# Side-chain choices in a minibinder for RNA 2',3'-cyclic phosphodiesterase

The target is RNA 2',3'-cyclic phosphodiesterase from Chromobacteriaceae.

Target sequence: MRAFLACLPPPECLARLLAWQAGLRKQAGGRPLPAAQLHLTLAFLDDVTPLQLQLAADCAEKAAPGLPPAIVLDRCGSWRGVGWCGPARPPPALGAWVSQLKAALGAAGIAVEARPYRPHLTLLRGLERPLPEQALPPLALPLEEVTLLASELGAGGVRHHRLDGWRRAPSSCR

Starting binder sequence: MEEKIVVELPNFRVELHASELEGRPYFLVDARSKKTGELRMFRLKAKNGEEFLEKAQEIIDELKKEQ

Predicted starting complex, target first:
Amino acid sequence: MRAFLACLPPPECLARLLAWQAGLRKQAGGRPLPAAQLHLTLAFLDDVTPLQLQLAADCAEKAAPGLPPAIVLDRCGSWRGVGWCGPARPPPALGAWVSQLKAALGAAGIAVEARPYRPHLTLLRGLERPLPEQALPPLALPLEEVTLLASELGAGGVRHHRLDGWRRAPSSCR
Amino acid sequence: MEEKIVVELPNFRVELHASELEGRPYFLVDARSKKTGELRMFRLKAKNGEEFLEKAQEIIDELKKEQ
């Protein structure tokens, strides 16, 4: 089963994200991701067994209380036909949190991506031309839940299935 | 050690997964809708296989009501 851990944008962010998607599509073409597929990836699990999925869920459950409360999306760009938005400067707290999550997943025997973490939210695929890096009006993206998703490729494209989720600790618990 | 039980319902294929690692049991129910292709998963906390099957039966009974 192909799986990943992500933060999903809350409803209050969707209108702005979809407006950015539409404007950037006018600029560079491509296919828009549906609102239901917009996400900030935290870790790819790739192809996992039912036991590995359970171990990954345990790791995510333990890590979720320490999830940073938000990031700011204030830049867009492209690579390999993908149009994305993200922070101009990746927040160190999120990078450290993801590194700890990946270490826990590795200790549980789950293969994880070794590349440095680069937070981004994909808006467009199959761009007709590169989207130059440019600033966007800042949007605070709350990070309230670590969500476990399954990813399936079907005749109509990619589908995501929300399997489980774990909330960040409230500020009052500090 | 991993074990799997398949329960076929009219509108769902249900799989019950039981595993053990370092003395800790891991219990999972997944259910795929035959109508929509939707996948649901339930991570069940149970002391043993008997409690797991009891909790899994509750999930199966709820899925039967959706038909």

All structures and binding effects here are computed predictions, which only experiments could confirm.

## 1. Y26I/R43Y

Problem: Binder Tyr26 lies against target Leu51, Gln54 and Leu55, while binder Arg43 touches target Ala57 and forms salt bridges with Asp58, Glu61 and Asp164. What does Y26I/R43Y do?

Solution: The candidate ranks far worse than the starting baseline and has no reliable modelled pose. Losing the aromatic ring, the positive charge or both could be responsible.

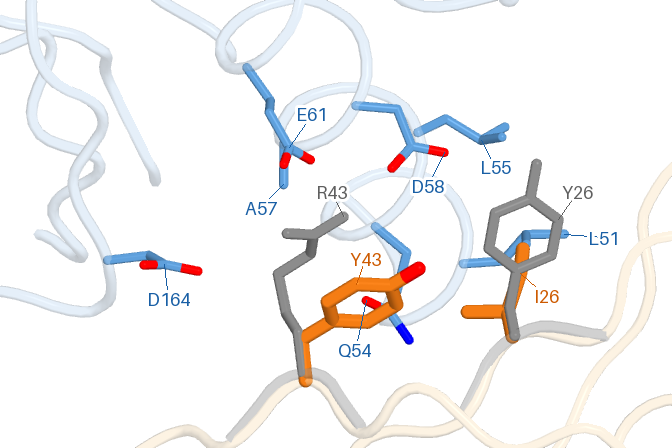
Y26I/R43Y overlaid on the baseline pose, with old side chains gray, new ones orange, and target Leu51, Gln54, Leu55, Asp58, Glu61 and Asp164 blue. The close-ups each come from a single predicted structure, whose polar contacts are dashed; the discussion ignores those that don't recur across predictions.

## 2. H17W/M41R

Problem: Binder His17 rests on target Pro50, and binder Met41 sits among target Met1, Leu53 and Leu163. How does H17W/M41R fare?

Solution: Predicted binding is greatly reduced, and no convincing complex emerges. Arginine's charge probably suits those nonpolar neighbours poorly, though the bulky tryptophan may contribute.

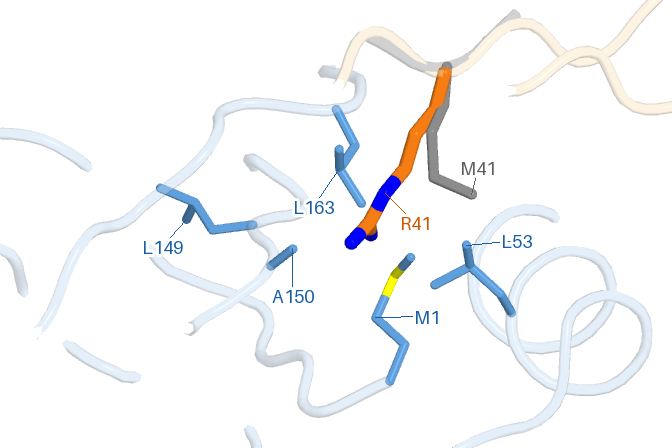
M41R overlaid on the baseline pose near target Met1, Leu53 and Leu163.

## 3. L28A/L39A

Problem: Binder Leu28 contacts target Pro50 and Gln54. Binder Leu39 meets target Met1, His161 and Leu163, with a backbone hydrogen bond to His161. What if L28A/L39A shortens both?

Solution: The pair is predicted to be very harmful, leaving the binder's placement uncertain. Alanine likely cannot fill the space that one or both leucines occupy.

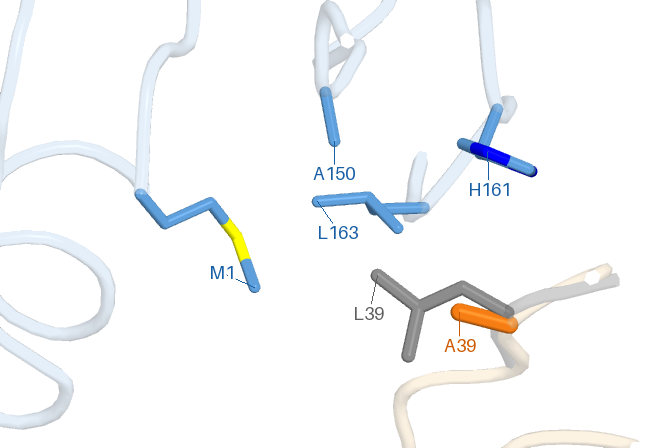
L39A overlaid on the baseline pose near target Met1, His161 and Leu163.

## 4. L28A

Problem: What happens with L28A alone, which trims the binder's side chain facing target Pro50 and Gln54?

Solution: This candidate also ranks far worse, again without a dependable pose. Shortening binder Leu28 is enough by itself, suggesting that its bulk against the target helix is central to the fit. The separate cost of L39A remains unknown.

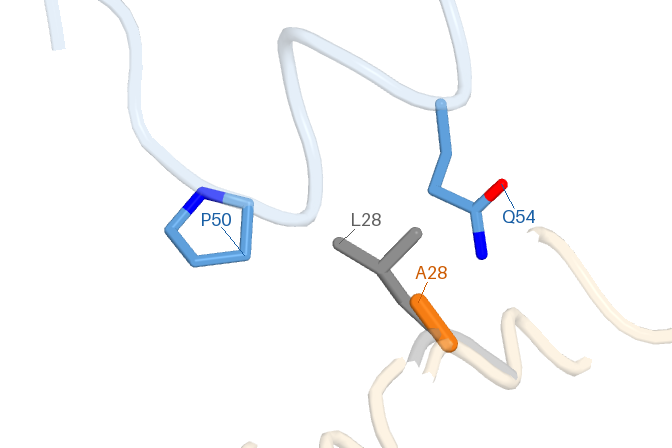
L28A overlaid on the baseline pose beside target Pro50 and Gln54.

## 5. L21H

Problem: Leu21, on the binder's second strand, touches target Leu55. How does a polar ring compare, in L21H?

Solution: Predicted binding is improved, and L21H joins the baseline. Binder His21 reaches target Leu51 as well as Leu55, and binder Tyr26 gains a hydrogen bond to target Asp58. The flat ring may cover this helix surface better and help the tyrosine settle.

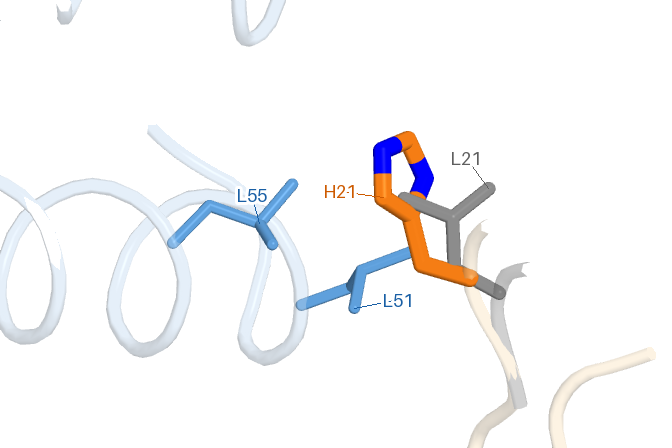
L21H beside target Leu51 and Leu55.

## 6. M41Q

Problem: Met41, on the binder's fourth strand, now nestles against target Leu53 and Leu163. Can the similarly sized glutamine of M41Q take its place?

Solution: The mutation is predicted to be very harmful, and the binder cannot be placed with confidence. A polar amide is probably costly to bury between leucines, a reading that also fits the candidate containing M41R.

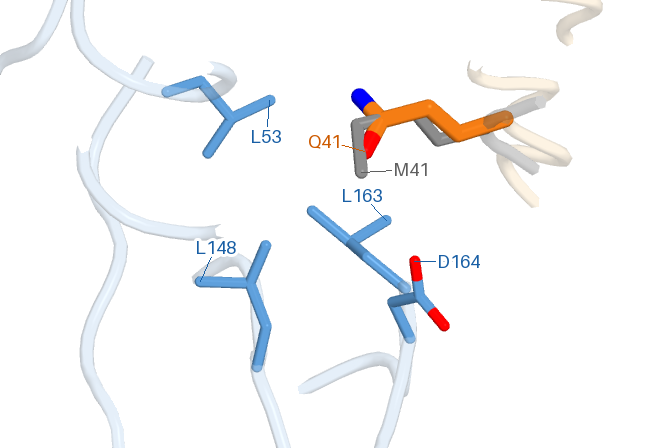
M41Q with target Leu53, Leu148, Leu163 and Asp164.

## 7. E38Y

Problem: Glu38, also on the binder's fourth strand, only grazes target Arg159 and His161. What does the larger side chain of E38Y bring?

Solution: Predicted binding is sharply reduced. Binder Tyr38 leans on target Gly154 and Arg159, and contacts shift elsewhere. Although some are gained, binder His21 loses target Leu51, binder Leu28 loses target Gln54, and binder Thr36 loses its backbone hydrogen bond to target Arg159. Accommodating the ring may pull the binder out of position.

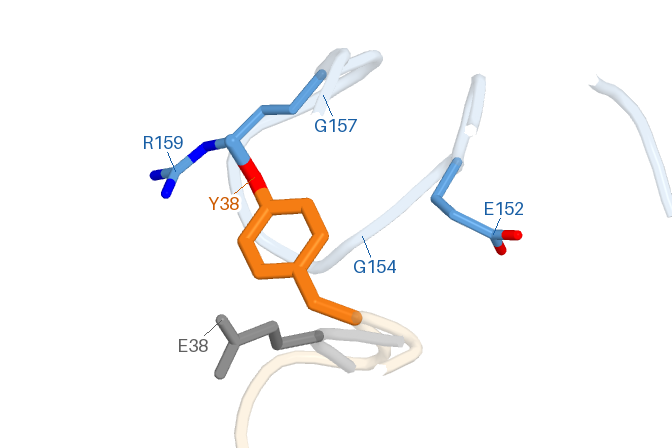
E38Y near target Glu152, Gly154 and Arg159, with the baseline binder overlaid on the candidate's pose.

## 8. N11G/L44V

Problem: Binder Asn11 and Leu44 sit in loops and make no lasting contact with the target. Does N11G/L44V matter?

Solution: The candidate ranks better, so both mutations enter the baseline. Neither new residue steadily touches the target, and binder Arg43 loses its salt bridge to target Asp164. The contacts do not explain the gain, and neither mutation can be credited alone.

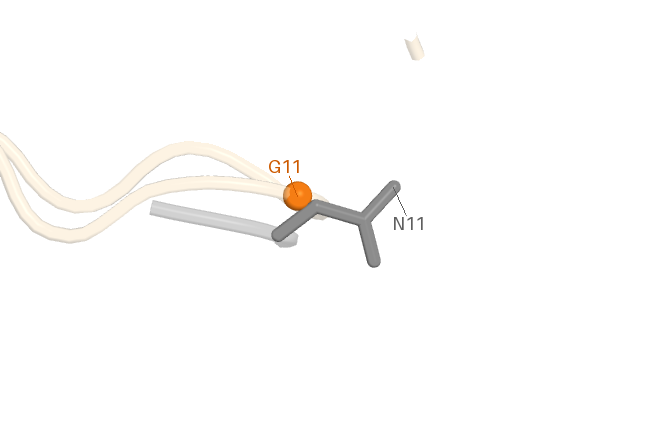
N11G, with no target residue close enough to draw.

## 9. Y26V/T36D

Problem: Binder Tyr26 covers target Leu51, Gln54 and Leu55 and hydrogen-bonds to Asp58. Thr36, in a binder loop, makes a backbone hydrogen bond to target Arg159. What follows from Y26V/T36D?

Solution: Predicted binding is much reduced, with no trustworthy pose. Valine lacks tyrosine's reach and hydroxyl, a plausible cause, but the aspartate could also disturb the loop.

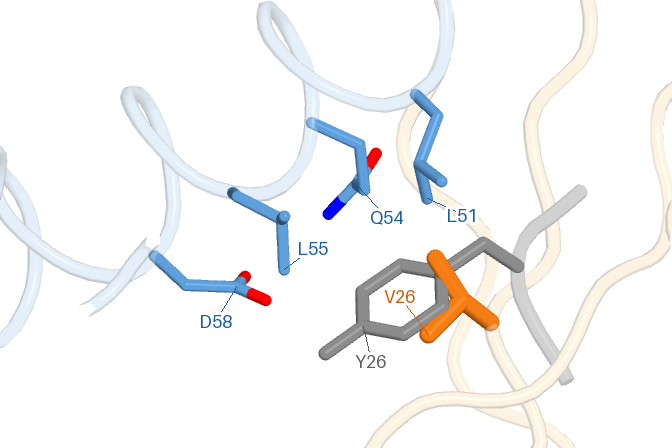
Y26V with target Leu51, Gln54, Leu55 and Asp58.

## 10. R43K

Problem: Binder Arg43 lies over target Ala57 and pairs with Asp58 and Glu61. R43K keeps the positive charge, but is lysine equivalent?

Solution: The lysine version ranks far worse. It keeps the salt bridge to target Asp58 but loses Glu61 and Ala57, and the bond from binder Thr36 to target Arg159 disappears. Arginine's broad guanidinium group can apparently span these acidic residues in a way lysine's compact amine cannot.

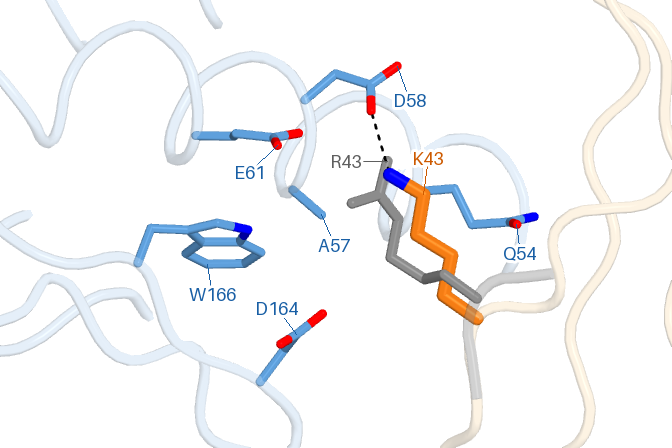
R43K with target Ala57, Asp58, Glu61 and Asp164.

## 11. D30L

Problem: Asp30, on the binder's third strand, has no consistent target partner. What happens when D30L makes it hydrophobic?

Solution: The mutation is predicted to be helpful and is carried into the baseline. Binder Leu30 only brushes target Met1 and Pro50, so the benefit may owe as much to removing a polar, charged group near a nonpolar surface as to new packing.

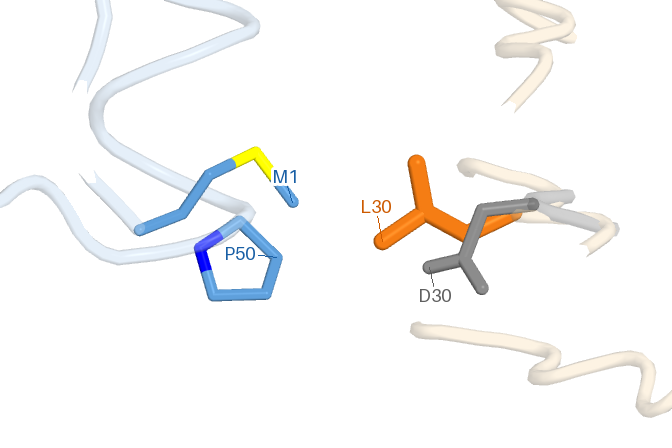
D30L near target Met1 and Pro50.

## 12. L39K/R43M

Problem: Binder Leu39 contacts target Met1, His161 and Leu163, while binder Arg43 engages target Ala57, Asp58 and Glu61. What if L39K/R43M moves the positive charge from one site to the other?

Solution: The candidate ranks far worse. Binder Lys39 trades leucine's contacts for a backbone hydrogen bond to target Glu152, and binder Met43 touches target Gln54, Ala57 and Leu148 without salt bridges. Binder Arg32 and Thr36 also lose their links to target Glu152 and Arg159. Both mutations look chemically mismatched, though their effects cannot be separated.

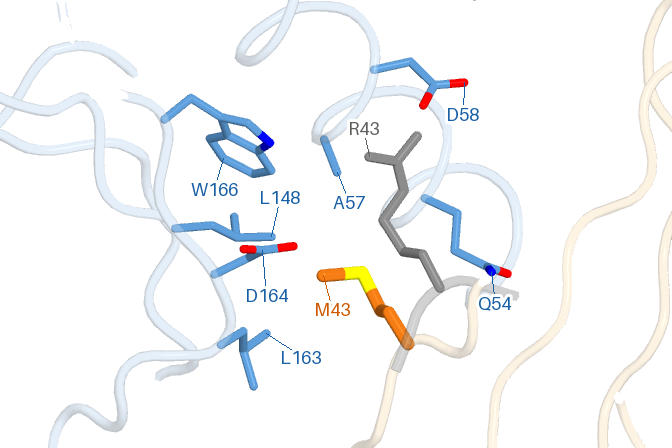
R43M with target Gln54, Ala57, Asp58 and Leu148.

## 13. Y26R/R32T

Problem: Binder Tyr26 spans target Leu51, Gln54, Leu55 and Asp58, and binder Arg32 forms a salt bridge with target Glu152. How does Y26R/R32T compare?

Solution: Predicted binding is reduced. Binder Arg26 keeps target Leu51 and pairs with Asp58, but gives up Gln54 and Leu55, while binder Arg24 loses its own bridge to that aspartate. Binder Thr32 finds no steady partner. These losses seem to outweigh the gains, which include a restored bridge from binder Arg43 to target Asp164.

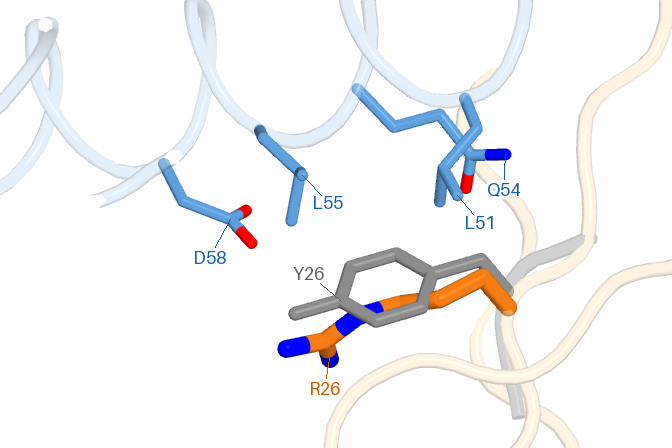
Y26R with target Leu51, Gln54, Leu55 and Asp58.

## 14. E2K/L30N

Problem: Glu2, near the binder's N-terminus, skims target Thr49 and Leu51, and binder Leu30 lightly touches target Met1 and Pro50. What is the effect of E2K/L30N?

Solution: Together they are predicted to be harmful. Binder Lys2 still grazes target Leu51, while binder Asn30 makes no lasting contact. This fits a nonpolar preference at position 30, although E2K may play a part.

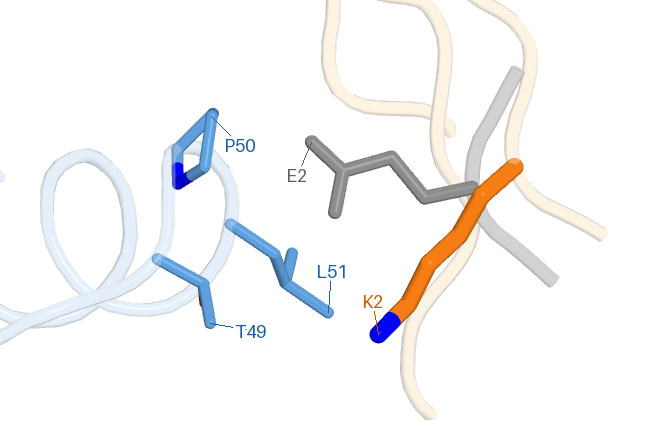
E2K near target Thr49, Pro50 and Leu51.

## 15. E2R

Problem: What if E2R alone reverses the charge of binder Glu2, at its faint contact with target Thr49 and Leu51?

Solution: Predicted binding is essentially unchanged, and the baseline keeps Glu2. Binder Arg2 has no steady target contact, while binder Met41 picks up target Asp164. Position 2 is probably too peripheral for its charge to matter much.

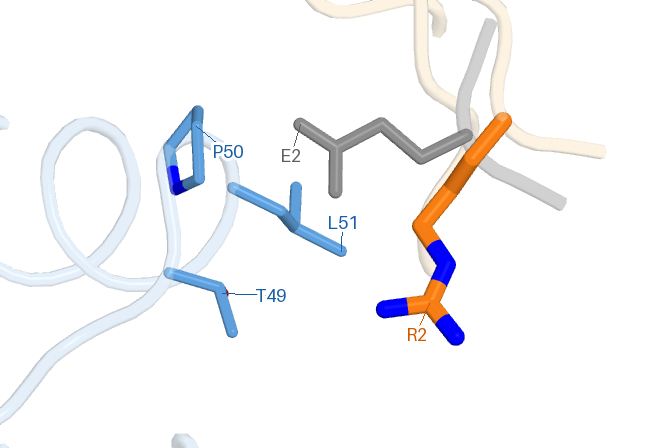
E2R near target Thr49, Pro50 and Leu51.

## 16. H17Y

Problem: His17, on the binder's second strand, rests against target Pro50. Does the larger ring of H17Y make a difference?

Solution: The mutation is predicted to be harmless but offers no clear gain, so His17 stays. Tyrosine sits on the same proline, and binder Glu2 gains a hydrogen bond to the backbone of target Leu51. Either ring appears to cover the proline adequately.

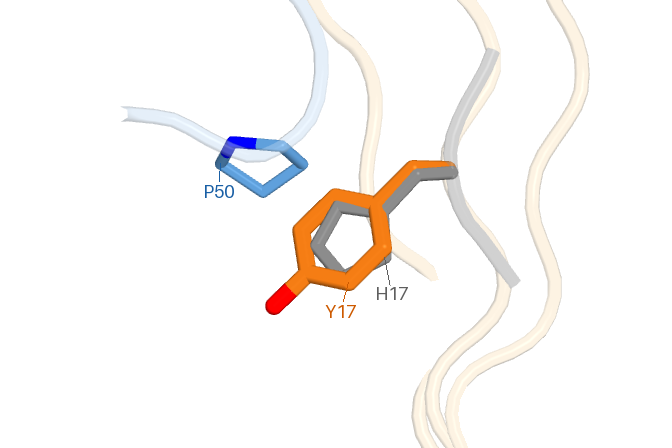
H17Y beside target Pro50.

## What the target wants

The best design carries N11G/L21H/D30L/L44V. It ranks far better than the start and has a confidently predicted interface.

Final binder sequence: MEEKIVVELPGFRVELHASEHEGRPYFLVLARSKKTGELRMFRVKAKNGEEFLEKAQEIIDELKKEQ

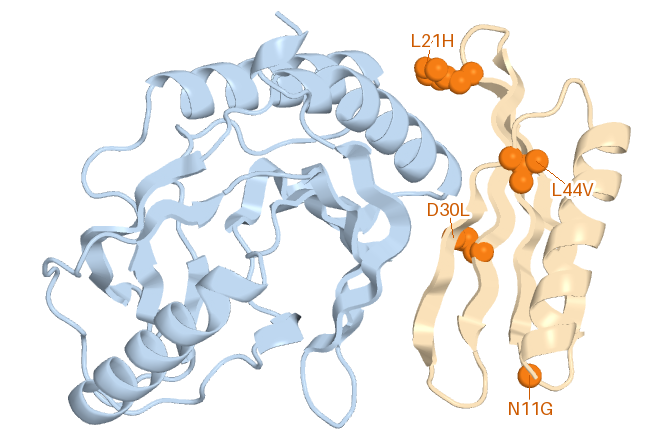
The final complex, with the target pale blue, the binder pale orange and the N11G/L21H/D30L/L44V sites as orange spheres.

The predictions favor substantial side chains along the target helix that begins at Pro50. On the binder, that means leucine at 28, histidine over leucine at 21, and histidine or tyrosine at 17. Binder Tyr26 supplies both packing and a hydrogen bond, though it is only ever replaced alongside another mutation. Near target Met1, Pro50, Leu53 and Leu163, the preference is for nonpolar binder residues: Met41, Leu30 and probably Leu39.

Positive charge is favored opposite the target's acidic residues. Binder Arg43 bridges target Asp58 and Glu61, with support from binder Arg24 at target Asp58 and binder Arg32 at target Glu152. In the binder's loops, Gly11 and Val44 are favored as a pair, for reasons the contacts leave open.

The predictions argue against shrinking binder Leu28, making position 41 polar, placing tyrosine at 38, or treating lysine as a substitute for Arg43.